# Mutating a minibinder against a bacterial zinc-binding domain protein

The target is a bacterial protein containing a zinc-binding domain.

Target sequence: MAIYRDGLKIPTQIWEAAAMHQVVMVACNATGCRNRAVFDPHGLWGVFWKRGWDDSFGAAARRFYCRPCSSAAQRRVKRASMTALPVAAPVTHRLPAPDERAWKRFLERHRG

Its site combines hydrophobic strand and helix residues with many arginines. The 80-residue binder has three helices, a long aspartate-rich loop and a short terminal strand.

Starting binder: SEEEEMRRLREAIVSLWEEYDPEMAPYIKENVSKMNSVRELLYVLEASQRFMNGEGDDDDDDDDDDDDDDDDDDDGIPFN

Computed backbone of the complex, before any changes:
Amino acid sequence: MAIYRDGLKIPTQIWEAAAMHQVVMVACNATGCRNRAVFDPHGLWGVFWKRGWDDSFGAAARRFYCRPCSSAAQRRVKRASMTALPVAAPVTHRLPAPDERAWKRFLERHRG
Amino acid sequence: SEEEEMRRLREAIVSLWEEYDPEMAPYIKENVSKMNSVRELLYVLEASQRFMNGEGDDDDDDDDDDDDDDDDDDDGIPFN
């Protein structure tokens, strides 16, 4: 559920970032790691929706694993943080196109 | 004045991003130059600082964060 700060709507879930056209940034928090990614929130919503995952940023961050750190440790390293910013930045990762009819129905059900 | 405060905030945000990720900084600069709200600029500054510090909403005392993975077989999302 989005929060409001001085009347400014702030997304707390991936679908809200998509509806507000804000990119989603993900960073690895492992010591010394500088791995970062920028995702299109609409495609990211589609991945989370298809999987049935909780798309709140706190829960969603736990689904990301850092490839360099994971390779070094030979296990998935899930030390990511994530935020949305109201900027039009180039995405660094491709995701499958989301089901547009599912997105439209989702918005109609959750818009209010 | 509100315009001077916005100018100061835009400069602060761009300076943070030039230090953190110089490749992103031009996009940040273009986008904040279009923002006409102290409120929105303050949010971007604060969100940027939290993101750059790896400080989520949680403290760093996360004693339940890593051990559920061995019973998960979901794919997760790789980045880079």

The helices lie against the target's M25–A27 and P86–P90 stretches, while the strand pairs with target R63–R67. Every structure, gain and loss here is computed, not measured. Each variant is compared with the incumbent, the best design so far.

## D57A

D57A gives a predicted gain and becomes the incumbent. The loop aspartate has no lasting contact, whereas alanine settles against target N29, A80 and S81, and binder F51 gains contacts nearby. A small, uncharged side chain probably lets the loop approach more closely.

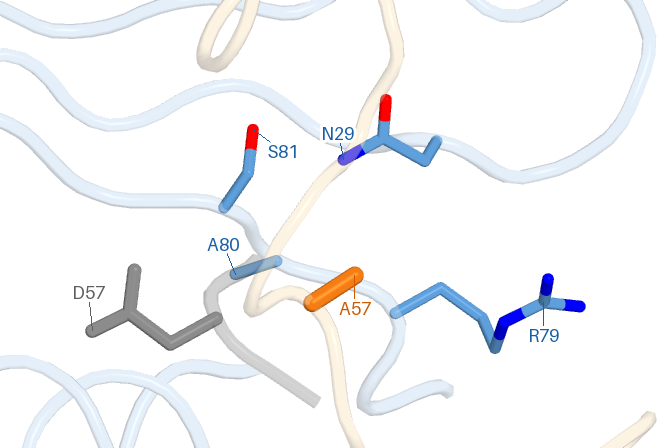
D57A near target N29, A80 and S81, with the old side chain gray, the new one orange and target residues blue. Each close-up shows one of several predicted models, with close polar atoms joined by dashes; the text counts only contacts that most of the models share.

## I77K

Computed binding drops sharply with I77K. This strand isoleucine fills a hydrophobic pocket of target F39, V47, F48, W53 and F64. Lysine keeps only the backbone pairing with target Y65, probably because its charge is costly to bury there.

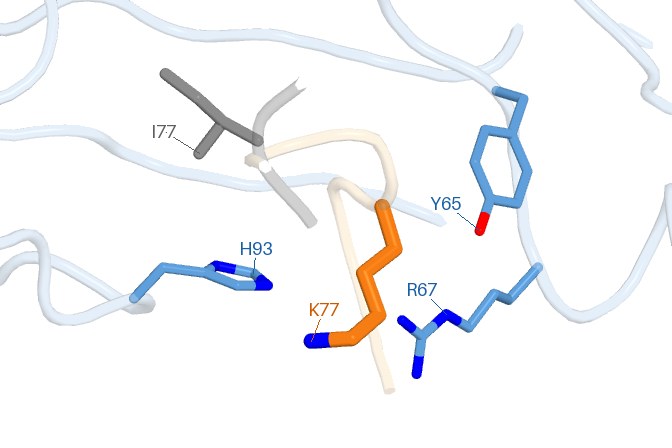
I77K with target Y65, R67 and H93.

## N31S+G56N+G76L

N31S+G56N+G76L is predicted to strengthen binding and is carried forward. In helix 2, S31 preserves the hydrogen bond to the target's A88 backbone. Both loop glycines only graze the target, but N56 hydrogen-bonds to the target's M82 backbone, and L76 rests against target R63, Y65, R76 and K78. Long basic side chains offer leucine nonpolar stems to lean on, though no mutation can be credited alone.

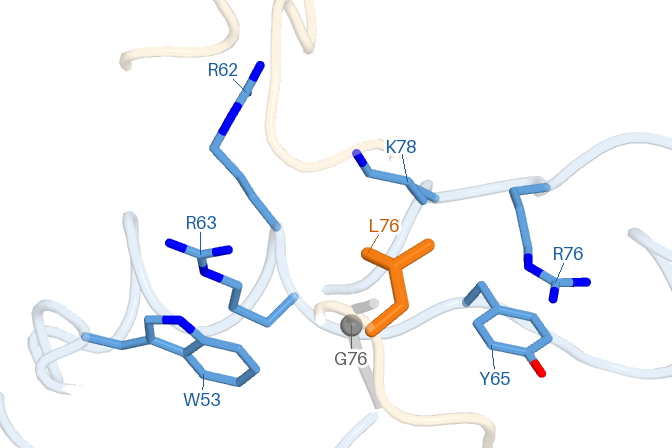
G76L among target R63, Y65, R76 and K78.

## E40M+D63A+D64A

E40M+D63A+D64A leaves computed binding about level, so the incumbent stays. In helix 3, methionine firms up a marginal contact with target L8. The loop aspartates only brush target R62, so their replacement removes little.

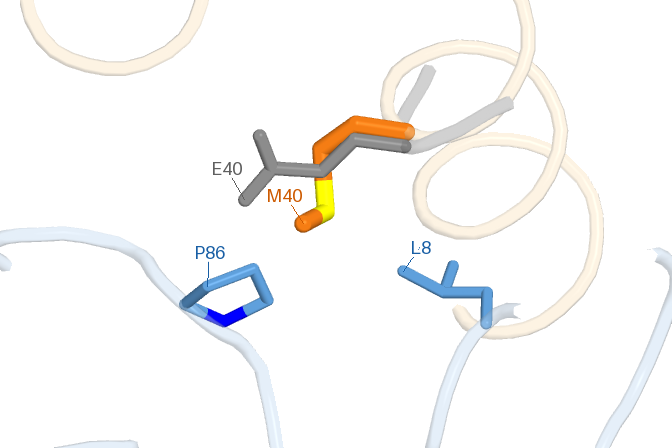
E40M beside target L8 and P86.

## D58E+D70S+D73T

The predicted effect of D58E+D70S+D73T, all in the long loop, is negative. E58 drops the aspartate's hydrogen bond to the target's G58 backbone, S70 loses a faint contact with target K78, and T73 reaches target Y65. These mixed changes identify no clear cause.

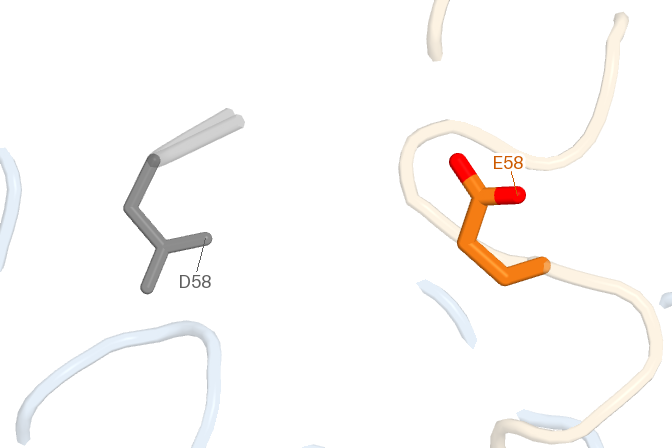
D58E, with no target residue close enough to draw.

## D64A+D69N+D72E

With D64A+D69N+D72E, predicted binding is essentially unchanged, and the variant is set aside. N69 gives up a salt bridge to target R63, while binder positions 64 and 72 remain peripheral. That bridge appears dispensable, as exposed ion pairs often are.

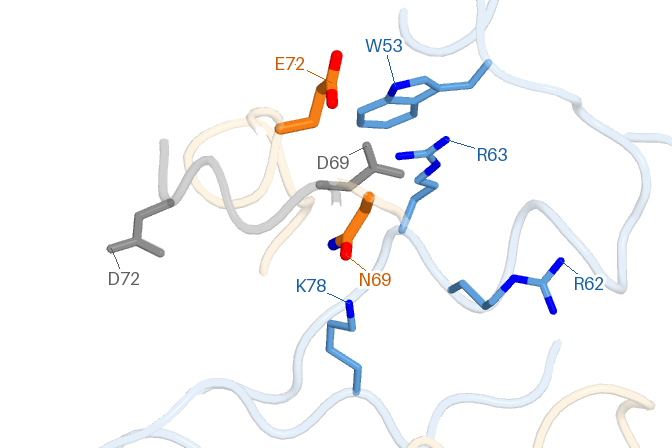
D72E and D69N near target W53, R62, R63 and K78.

## E40R+Y43R+D69E

E40R+Y43R+D69E brings a predicted loss. In helix 3, R43 still meets target L8 and I10 but lacks the tyrosine's contact with target P86 and hydrogen bond to the A84 backbone. R40 stays marginal, and E69 loses the bridge to target R63. Since the previous variant tolerates losing that bridge, suspicion falls on the new arginines, which add positive charge beside a nonpolar patch.

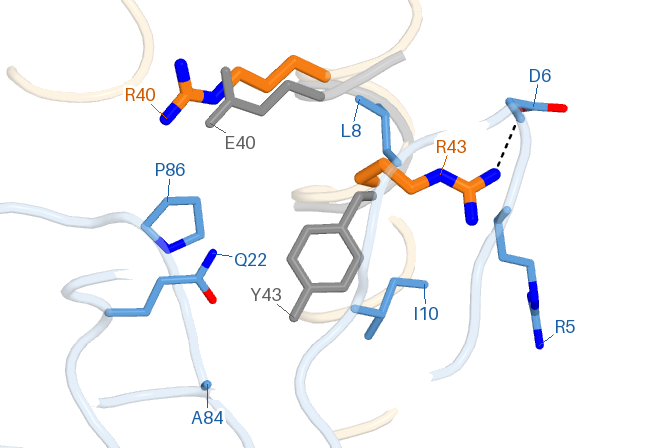
Y43R and E40R near target L8, I10, A84 and P86.

## D58G+D62A+D63A

Computed binding goes up with D58G+D62A+D63A, making it the incumbent. Binder position 58 loses its hydrogen bond, as it does with glutamate, so that bond seems inessential. Neither alanine engages the target, but binder N56 gains a hydrogen bond to the target's F57 backbone. Glycine's flexibility or less crowding of negative charges may help the loop settle.

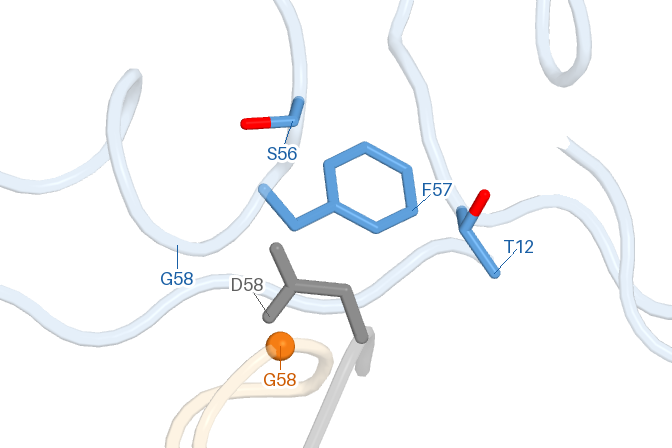
D58G near target S56, F57 and G58.

## S31W+F51N+F79A

S31W+F51N+F79A produces a large predicted loss, and the binder can no longer be placed reliably. In the incumbent, F51 of helix 3 covers target M25–A27, M82 and T83, while strand residue F79 nestles among target V26, A37, F39, F64 and their neighbours. Removing both rings plausibly strips away hydrophobic anchors, and tryptophan may crowd the target near V87. Their separate contributions are unresolved.

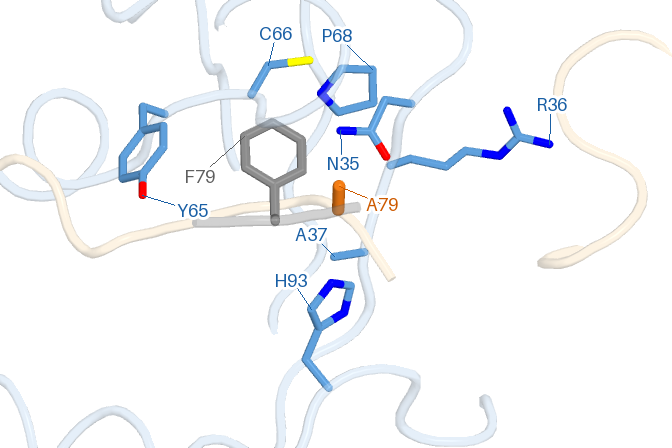
F79A laid onto the earlier pose, with target N35, A37, Y65 and C66.

## E40M+D68A+D74G

No appreciable predicted change follows E40M+D68A+D74G, and the incumbent stands. M40 contacts target L8 and P86. Neither loop aspartate has a persistent partner to lose, and G74 merely skims target R76.

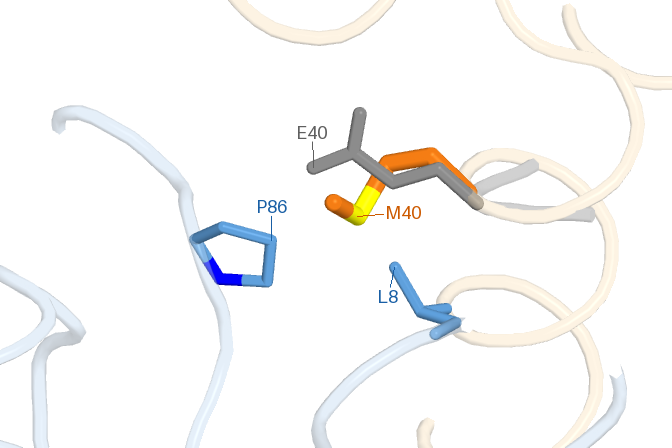
E40M with target L8 and P86.

## F51Q

F51Q is predicted to weaken binding greatly. Glutamine hydrogen-bonds to target T83 but abandons the ring's contacts with target M25–A27 and M82. A polar bond apparently cannot repay the loss of that hydrophobic cover.

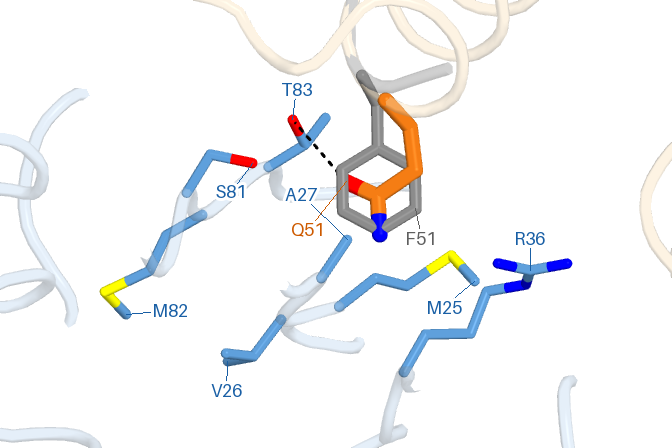
F51Q facing target M25, V26, A27, M82 and T83.

## Y27F+F51L+D73E

The predicted effect of Y27F+F51L+D73E is neutral, and it is not adopted. Leucine retains the phenylalanine's partners and adds backbone hydrogen bonds to target N29 and S81. In helix 2, F27 keeps the contact with target P90, while E73 stays peripheral. Set beside F51Q, this suggests that binder position 51 needs nonpolar bulk more than aromaticity.

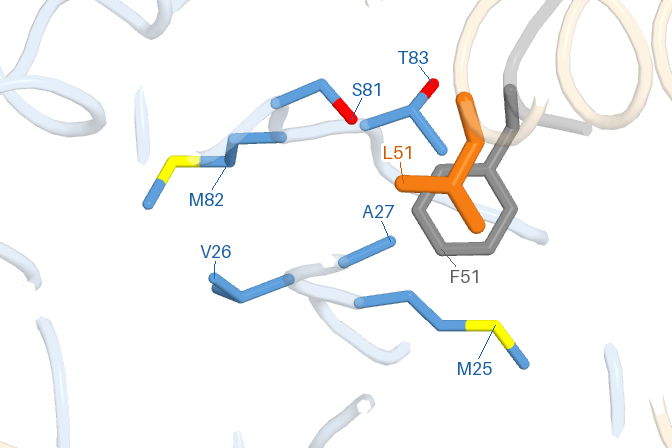
F51L against target M25–A27 and S81–T83.

## E40M

E40M alone makes no real difference to computed binding, so glutamate stays. Methionine again meets target L8, but this extra contact seems to be worth little.

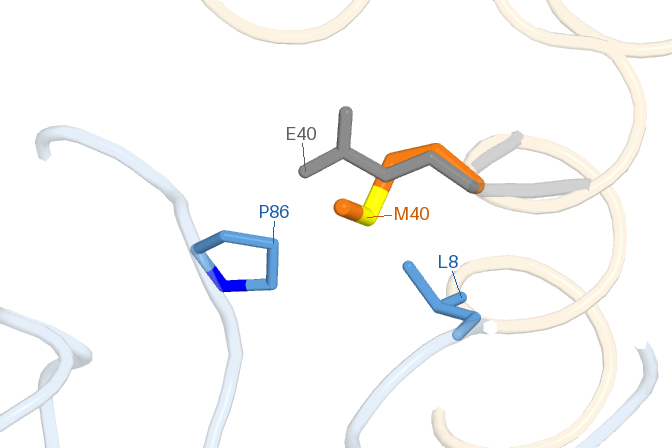
E40M alone, next to target L8 and P86.

## D69A

Computed binding holds steady with D69A, which is not kept. In this incumbent, loop residue D69 no longer has a stable partner, and alanine finds none. Nearby hydrogen bonds reshuffle, consistent with a mobile loop.

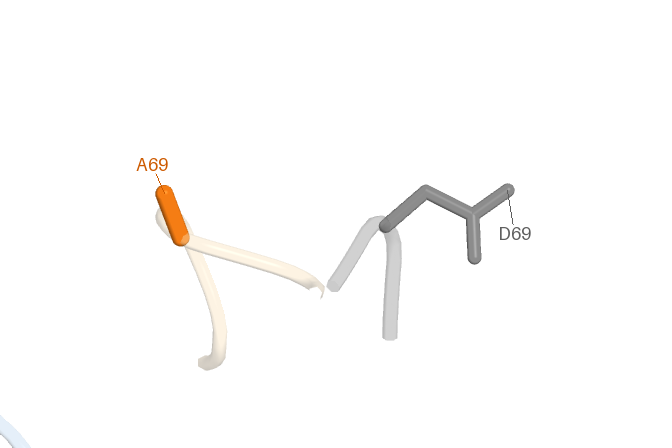
D69A, with no target residue within drawing range.

## D75E

D75E yields neither a predicted gain nor a loss, leaving the incumbent in place. The longer loop side chain preserves the contacts with target R51 and adds a salt bridge to it. The cost of shedding water may offset the attraction.

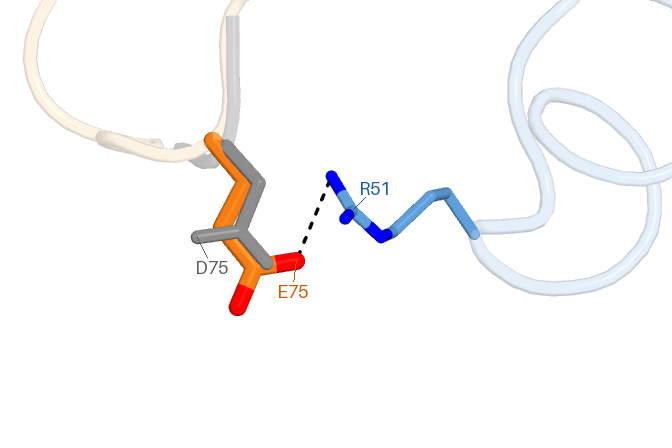
D75E beside target R51.

## G54A+I77A+N80T

Computed binding falls steeply with G54A+I77A+N80T. A77 withdraws from the hydrophobic pocket and loses its backbone pairing with target R63 and Y65. A54 trades a backbone hydrogen bond to target N29 for simple contact, and terminal T80 loses its hold on target P68 and H93. The emptied pocket is the likeliest cause, given I77K, although the other mutations may contribute.

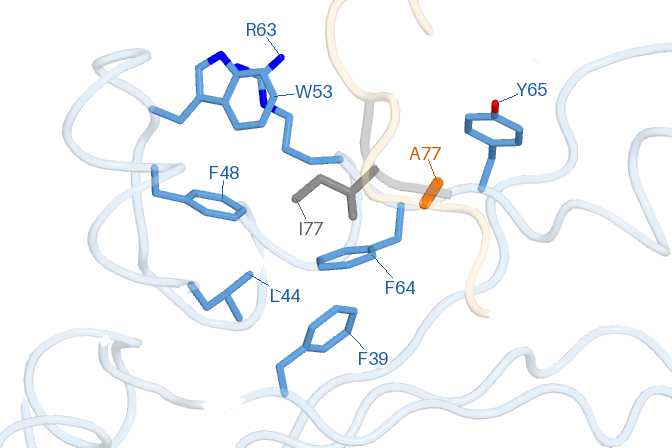
I77A amid target F39, F48, W53 and F64.

## The final design

The best design combines D57A, N31S+G56N+G76L and D58G+D62A+D63A. It has a confidently modelled interface and a large predicted gain over the start.

Final binder: SEEEEMRRLREAIVSLWEEYDPEMAPYIKESVSKMNSVRELLYVLEASQRFMNGENAGDDDAADDDDDDDDDDDDLIPFN

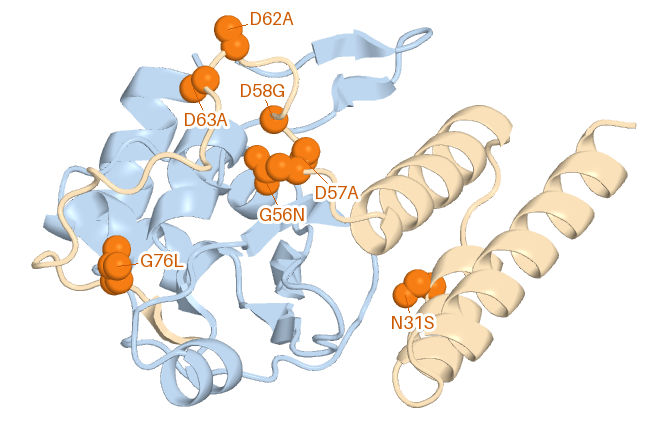
The final complex, with the target pale blue, the binder pale orange and mutated side chains as orange spheres.

## What this target wants

The predictions favor hydrophobic anchors: binder I77 in the pocket around target F48 and W53, and phenylalanine or leucine at binder position 51 over target M25–A27. Single mutations to lysine at 77 or glutamine at 51 bring large predicted losses. Binder F79 and Y43 also look worth keeping as aromatics, though they change only in combinations.

In the binder's loop, the predictions favor alanine at 57 and, as parts of groups, asparagine at 56, glycine at 58 and leucine at 76. Despite the target's many arginines, individual loop salt bridges appear to matter little. Avoid shrinking the anchors, making them polar or placing positive charge against the target's nonpolar patches.